The target was a DUF6875 domain-containing protein from an unclassified Candidatus Pelagibacter, possibly a single domain of the full protein. Its binding site was a helical surface, largely aliphatic and aromatic, with several charged side chains.

Target sequence: MSKTITEEILDWSENFLEKPSDKLGGWAVCPYAKSARLKNQVKIVEVEQSKDFLPTVVKEARTIKKQNKKLIVVASDDFNIEASELGYYIDALNYTFVMDDVYLMAFHPEDDGEEVEFLEDNLETENDFYMVLIQPYNELEEASKTLHKKGYYDKWDKEYYRDTVVKRKTYRSIYNDGKKEKS

Starting design, a 73-residue minibinder: MSLSRKEIVDLAREAYKAYAKFKETGDVKYLKDLAGVLKDLEGEDVIAVMYLVIRIKVEGIKDPEKFLEEQLR

In silico complex, binder last:
């Protein structure tokens, strides 16, 4: 019996995101992923056709807080969407979702491992699908600050850190202004 | 029900106008305007609108109004 995309994403989390990495000095790639999964705070949504993928991302992003989730993964193996196209959509959507305390992050197999050395070890399952991770923005930023103080990022590839952590920080002013009432 | 082609283009004009003002000024007011354009749309229509906005940026379209008018034809 073949694995579903959901089973492959769960395997990917257990075997990659939660797994300690020598390239990260013994830290996991995503140190909080295990806790969220064990607390049923993760939802995985499979999308069969690429035409429905981004509309589904919008729907899930709008409702993540009503669902009481800390992570929603929307994934598909219908590769009729280009990696750069996916990235452009997600960047543009973040301008509005961050004001609502939601951050979107895209992963596409054509981009995985070519720019980030510590991702290379577990790319076999990622080559079978692409996905968007949906998370609460402020909570993600607070966790990132805590990890930074603990030295978690010290061994990250500098370009990857710039393109993920630093990039996400640029949305902070949008998040802050989104929290203010106009007065 | 999906919006018509004209409705999508009209919304994309408003969305791009808000986006461009945000990029010019840095004022979050314009991102709230952009969010307002998208707020009540079904996901498919959000993506259809944002497709046009993204094309203007990515393709370096120098005359966005002309581009949008061409989408009505």
């Amino acid at each position: 019996m073949s694995k579903t995309i959901t089973e492959e994403i769960l395997d990917w989390s257990e075997n990659f995101l939660e797994k300690p990495s020598d390239k990260l000095g013994g830290w996991a790639v995503c140190p909080y992923a295990k806790s969220a999964r064990l607390k049923n705070q993760v939802k995985i949504v499979e999308v069969e056709q690429s035409k429905d993928f981004l509309p589904t991302v919008v729907k899930e992003a709008r409702t993540i807080k009503k669902q009481n989730k800390k992570l929603i993964v929307v994934a598909s193996d219908d590769f009729n969407i280009e990696a750069s196209e996916l990235g452009y959509y997600i960047d543009a959507l973040n301008y509005t979702f961050v004001m609502d305390d939601v951050y979107l992050m895209a992963f596409h197999p054509e981009d995985d491992g070519e720019e980030v050395e510590f991702l290379e070890d577990n790319l076999e399952t990622e080559n079978d699908f692409y996905m968007v991770l949906i998370q609460p923005y402020n909570e993600l930023e607070e966790a990132s600050k805590t990890l930074h103080k603990k030295g978690y990022y010290d061994k990250w590839d500098k370009e990857y850190y710039r393109d993920t952590v630093v990039k996400r920080k640029t949305y902070r002013s949008i998040y802050n202004d989104g929290k203010k009432e106009k007065s | 029900m999906s919006l018509s082609r004209k409705e999508i283009v009209d919304l994309a004009r408003e969305a791009y106008k808000a986006y461009a003002k945000f990029k010019e000024t840095g004022d979050v007011k314009y991102l709230k305007d952009l969010a307002g354009v998208l707020k009540d749309l079904e996901g498919e229509d959000v993506i259809a609108v944002m497709y046009l906005v993204i094309r203007i940026k990515v393709e370096g379209i120098k005359d966005p109004e002309k581009f949008l008018e061409e989408q009505l034809r």

At the start, binder helix 3 lay along target L54, P55, V58, Y88, Y89 and A92, while helices 1 and 2 covered target Y95, T96, I174 and D177. The backbone of binder L38, K39 and L41 hydrogen-bonded to target R62. All structures and binding outcomes here were computed, and none was measured.

The first design combined L34G and I47V. Binder L34 had rested against target T96, and I47 against target L54, P55, V58 and Y89. The calculation strongly disfavored the pair. No reliable binding mode emerged. Both changes removed hydrophobic surface, and glycine can loosen a helix, so either could have been responsible.

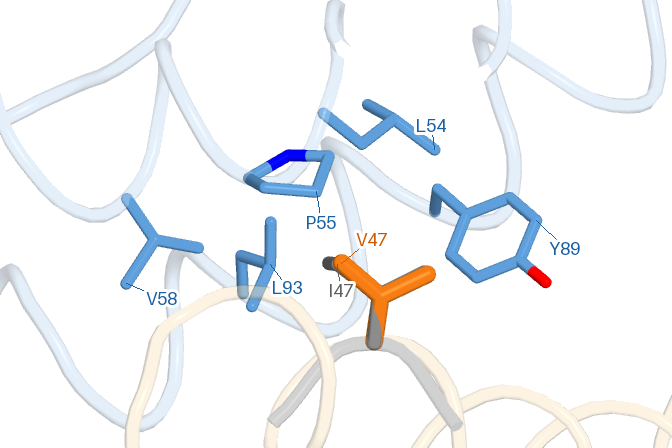
I47V beside target L54, P55, V58, Y89 and L93, with the old side chain gray, the new one orange and target residues blue. Only one of the repeated predictions is pictured each time, with dashes for its possible hydrogen bonds; the text goes by what most predictions agree on, which may be fewer bonds.

E44Q and I47L came next, replacing a binder glutamate against target P55 and the same isoleucine. Predicted affinity fell far below that of the start, and the binder's placement became uncertain. Leucine matches isoleucine in size but branches differently, so shape may have mattered, although the lost charge was also a candidate.

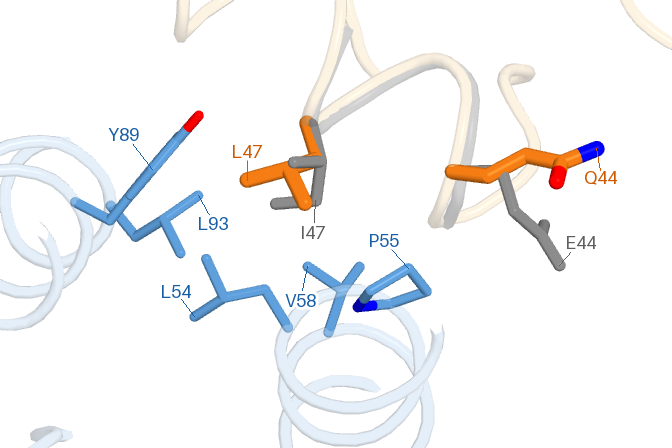
I47L and E44Q near target L54, P55, V58 and Y89, with the variant laid onto the earlier pose.

F22L and Y51F altered two binder aromatics, which had touched target Y95 and Y89 respectively. This design was heavily disfavored by the calculation. Without a dependable model of the complex, the loss of the ring at 22 could not be separated from that of the hydroxyl at 51.

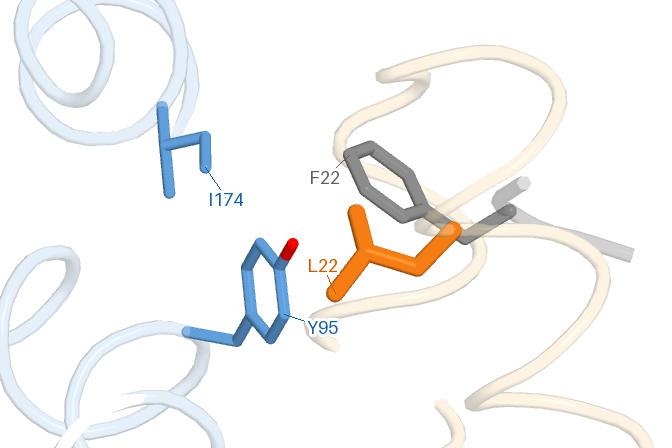
F22L near target Y95 and I174, with the variant superposed on the earlier pose.

E44Q was then tried alone, at the binder's contact with target P55. Predicted affinity was essentially unchanged, and the start remained the current lead. The glutamine only grazed P55. Neither the charge nor close contact seemed essential here, which pointed to I47L as the likelier problem in the earlier pair.

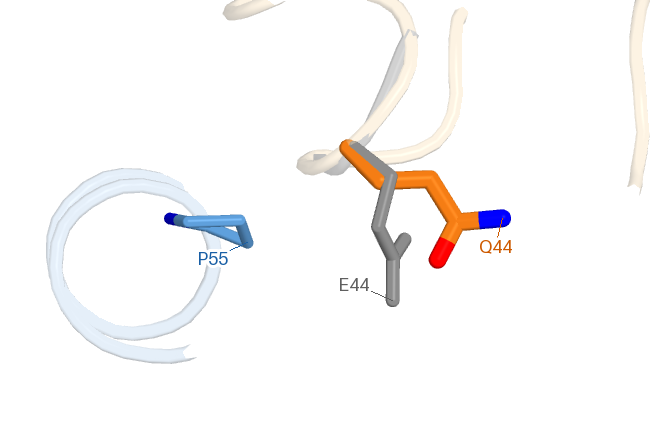
E44Q beside target P55.

The next design carried K39R and Y51L. Binder K39 had hydrogen-bonded through its backbone to target R62, and Y51 had leaned on target Y89. Predicted affinity dropped steeply. No trustworthy arrangement was found. Arginine keeps the backbone and charge of lysine, which made the lost ring a plausible but unproven cause.

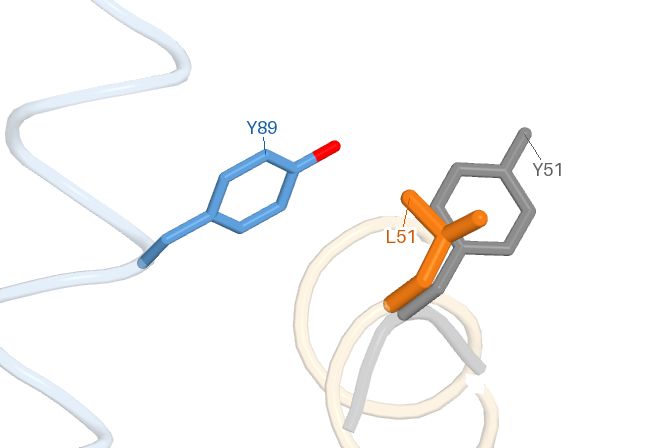
Y51L beside target Y89.

M50F and Y51I changed neighbors on binder helix 3, where M50 had brushed target Y89 and A92 and Y51 had met Y89 more fully. The calculation disfavored them by a wide margin and could not place the binder with confidence. Three substitutions of Y51 had now fared badly, suggesting that tyrosine mattered, though each had come with a second change.

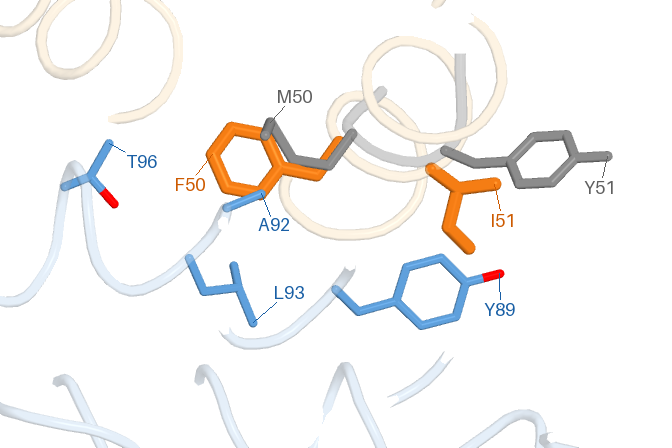
M50F and Y51I near target Y89, A92, L93 and T96.

L31A shortened a leucine on binder helix 2 that had sat against target Y95 and I174. Predicted affinity rose, and this design became the current lead. The alanine kept only the I174 contact, but binder K23 now reached target Y95, V28 reached S173 and K32 reached M99, while I54 left A92. The smaller side chain probably let helices 1 and 2 settle more closely onto the target.

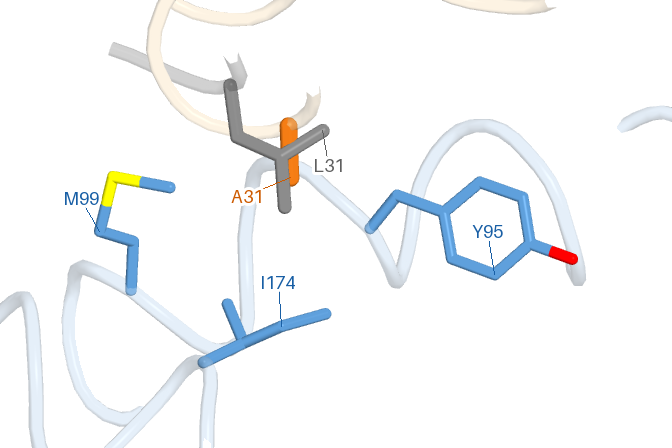
L31A among target Y95, M99 and I174.

On that background, L34T and K57L replaced binder residues touching target T96 and Y88 respectively. The result was strongly disfavored by the calculation, with no well-defined complex. Threonine is smaller, more polar and less suited to a helix than leucine, and the change at 57 removed a long, charged side chain. Either could have contributed.

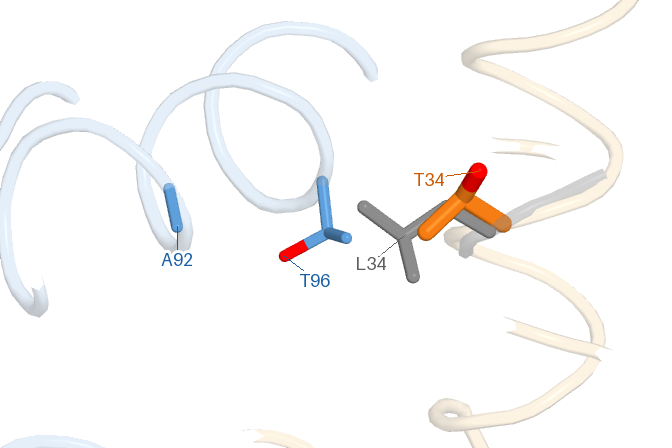
L34T near target A92 and T96.

Y16N changed a residue on binder helix 1 that had no persistent contact with the target. Predicted affinity held level, so the current lead stayed. The asparagine also made no lasting contact, consistent with a position outside the interface.

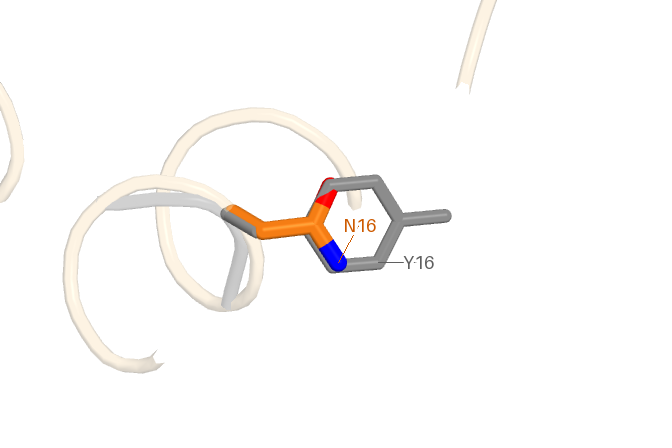
Y16N, with no target residue close enough to draw.

S2N was paired with K32V. Binder S2 had been clear of the target, whereas K32 had lain against target M99 and formed a salt bridge with E181. The calculation disfavored this design. The binder adopted a different pose, with V32 against target Y89 and N2 still unengaged. Losing the salt bridge might have loosened the original arrangement, but the pair did not establish that.

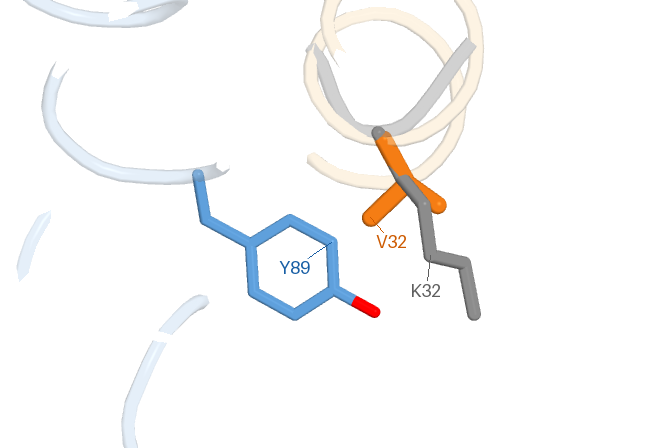
K32V near target Y89, with the old binder laid onto the new pose.

R73Q altered the binder's last residue, which had no stable contact with the target. The calculation showed no real preference, and the change was not kept. The glutamine stayed off the interface too, so charge at this end appeared unimportant.

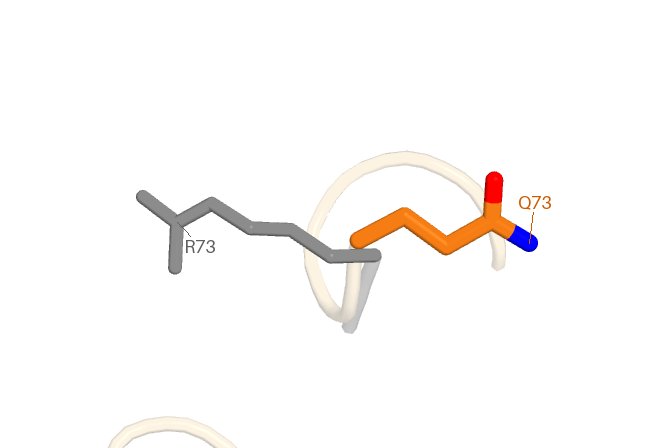
R73Q, with no target residue within drawing range.

A31Y put a large aromatic in place of the binder alanine touching target I174. Predicted affinity fell sharply. The tyrosine contacted target Y95 and I174, and binder I54 regained A92, but binder K23 lost its packing and hydrogen bond with Y95, and M50 lost Y89. As with the original leucine, bulk at 31 seemed to gain a Y95 contact at the expense of the surrounding fit.

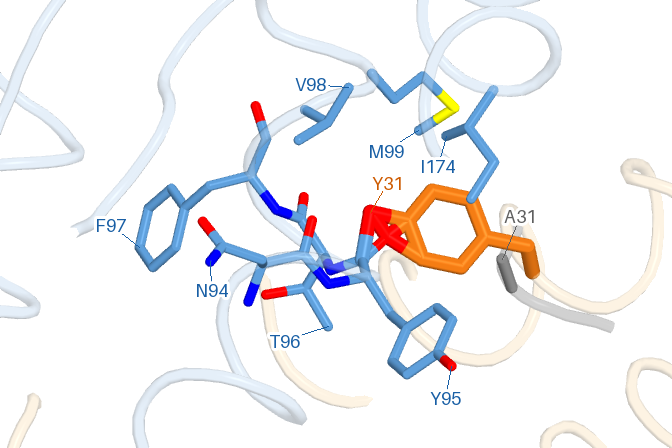
A31Y beside target residues N94 through M99 and I174.

F22L returned, this time with L34E. In the current lead, binder F22 touched target Y95 and I174, and L34 touched T96. The calculation came down heavily against the combination, and the binding mode was unresolved. Burying a carboxylate against T96 would probably be costly, and leucine offers Y95 less flat surface than phenylalanine, but neither effect was isolated.

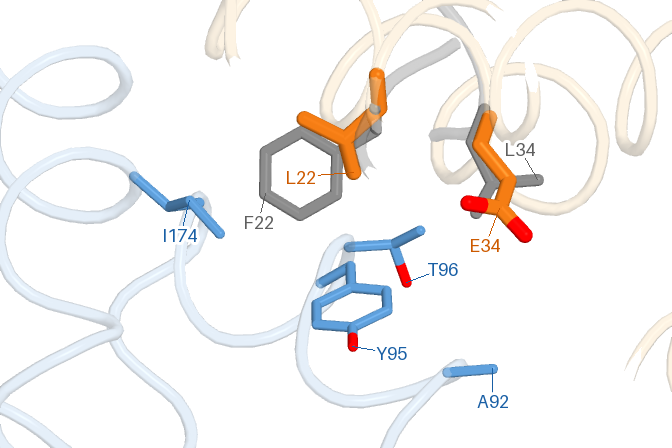
F22L and L34E near target A92, Y95, T96 and I174, with the variant overlaid on the earlier pose.

Another design joined I47V and K57L. Binder I47 had nestled against target L54, P55 and V58, and K57 against Y88. A large fall in predicted affinity followed. V47 touched L54, P55 and Y89 but no longer V58, L57 made no sustained contact, and binder R55 lost a salt bridge with target E85. Shortening both side chains apparently weakened the hold of helix 3 at two separate points.

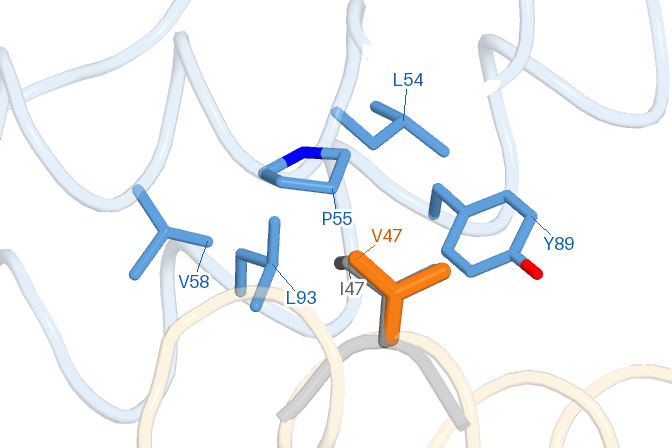
I47V among target L54, P55, V58, Y89 and L93.

S2N was next combined with G43P. Binder S2 lay off the interface, and G43, near the start of helix 3, had only skimmed target P55, V58 and R62. The calculation favored this design, which became the current lead with both changes. P43 fitted against target P55, V58 and K59, while N2 remained out of contact. Added side-chain surface at 43 was a plausible explanation, and proline is well tolerated in a helix's first turn, but G43P was not tested alone.

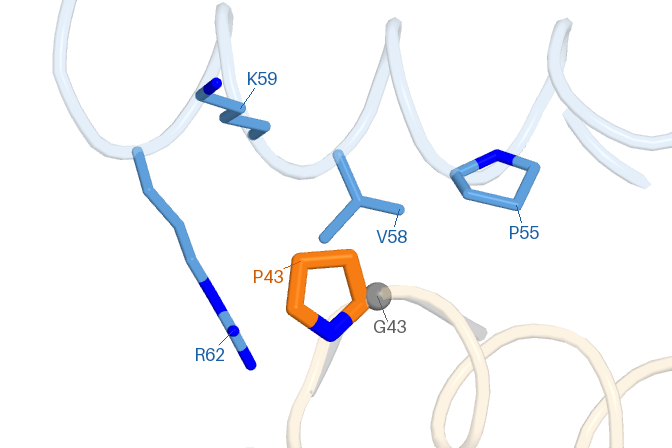
G43P beside target P55, V58, K59 and R62.

Y16N and K32V were then tried together, at the non-contacting binder tyrosine and the lysine that met target M99 and E181. Predicted affinity hardly moved, and neither change was kept. N16 stayed clear, and V32 touched target M99, G178 and E181 without a salt bridge, while binder A31 lost I174. The bridge was therefore dispensable in this background, and the contacts did not explain why the earlier K32V design had fared worse.

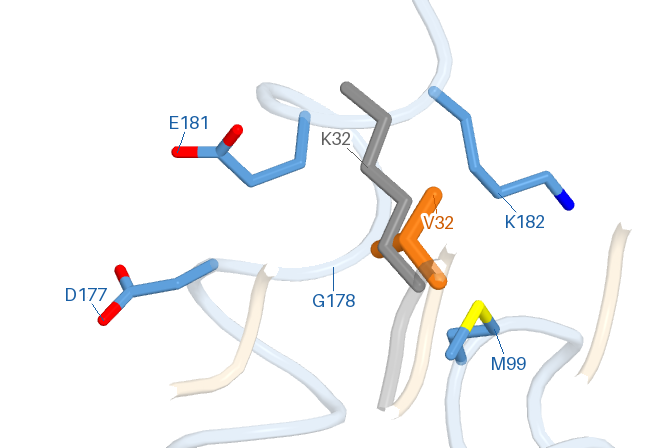
K32V near target M99, D177, G178, E181 and K182.

P43E replaced the binder proline lying against target P55, V58 and K59. It was neither favored nor disfavored by the calculation, so proline stayed. The glutamate kept all three contacts and added a salt bridge with target R62. Covering this patch seemed to matter more than the proline ring itself, and the new charge pair may have been offset by the cost of shedding water.

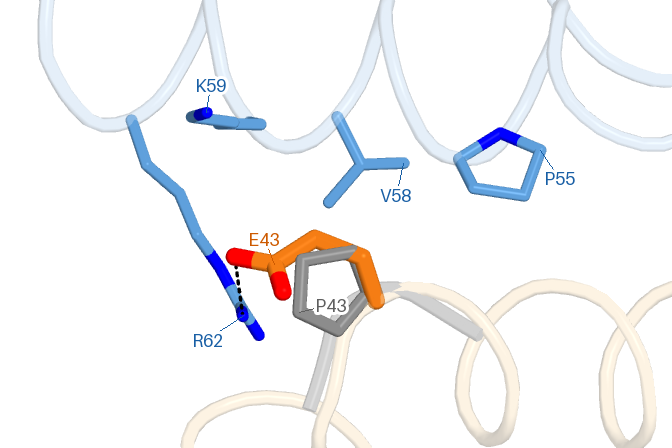
P43E beside target P55, V58, K59 and R62.

The best design overall carried S2N, L31A and G43P. Its predicted affinity was far above that of the start, and its interface was modelled with confidence.

Final sequence: MNLSRKEIVDLAREAYKAYAKFKETGDVKYAKDLAGVLKDLEPEDVIAVMYLVIRIKVEGIKDPEKFLEEQLR

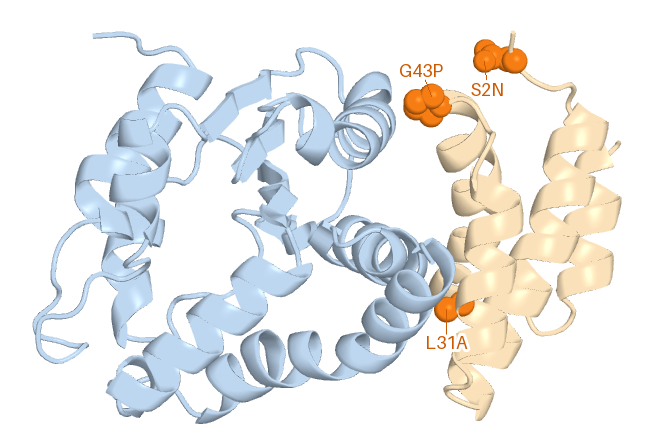
The whole final complex, with the target pale blue, the binder pale orange and side chains that differ from the start as orange spheres.

Against this target, the predictions favored a close, largely hydrophobic fit over two regions. Around target Y95, T96, M99 and I174, they preferred a small residue at binder 31, with alanine ahead of leucine and tyrosine. That seemed to leave room for binder K23 to join Y19 and F22 around Y95. Along target L54, P55, V58 and K59, they favored isoleucine at binder 47, and proline or glutamate served equally at 43. Binder M50, I54, K57 and V58 covered target Y88 and Y89, and the backbone of binder 38, 39 and 41 held target R62.

The predictions also supported keeping the aromatics at binder 22 and 51, leucine at 34 and lysine at 57, although that evidence came entirely from paired changes. Binder 16, 44 and 73 tolerated the substitutions tried, and salt bridges from 32 or 43 brought no consistent predicted gain. The changes to avoid were bulk at 31, a shorter or differently branched side chain at 47, and probably glycine or polar residues at 34.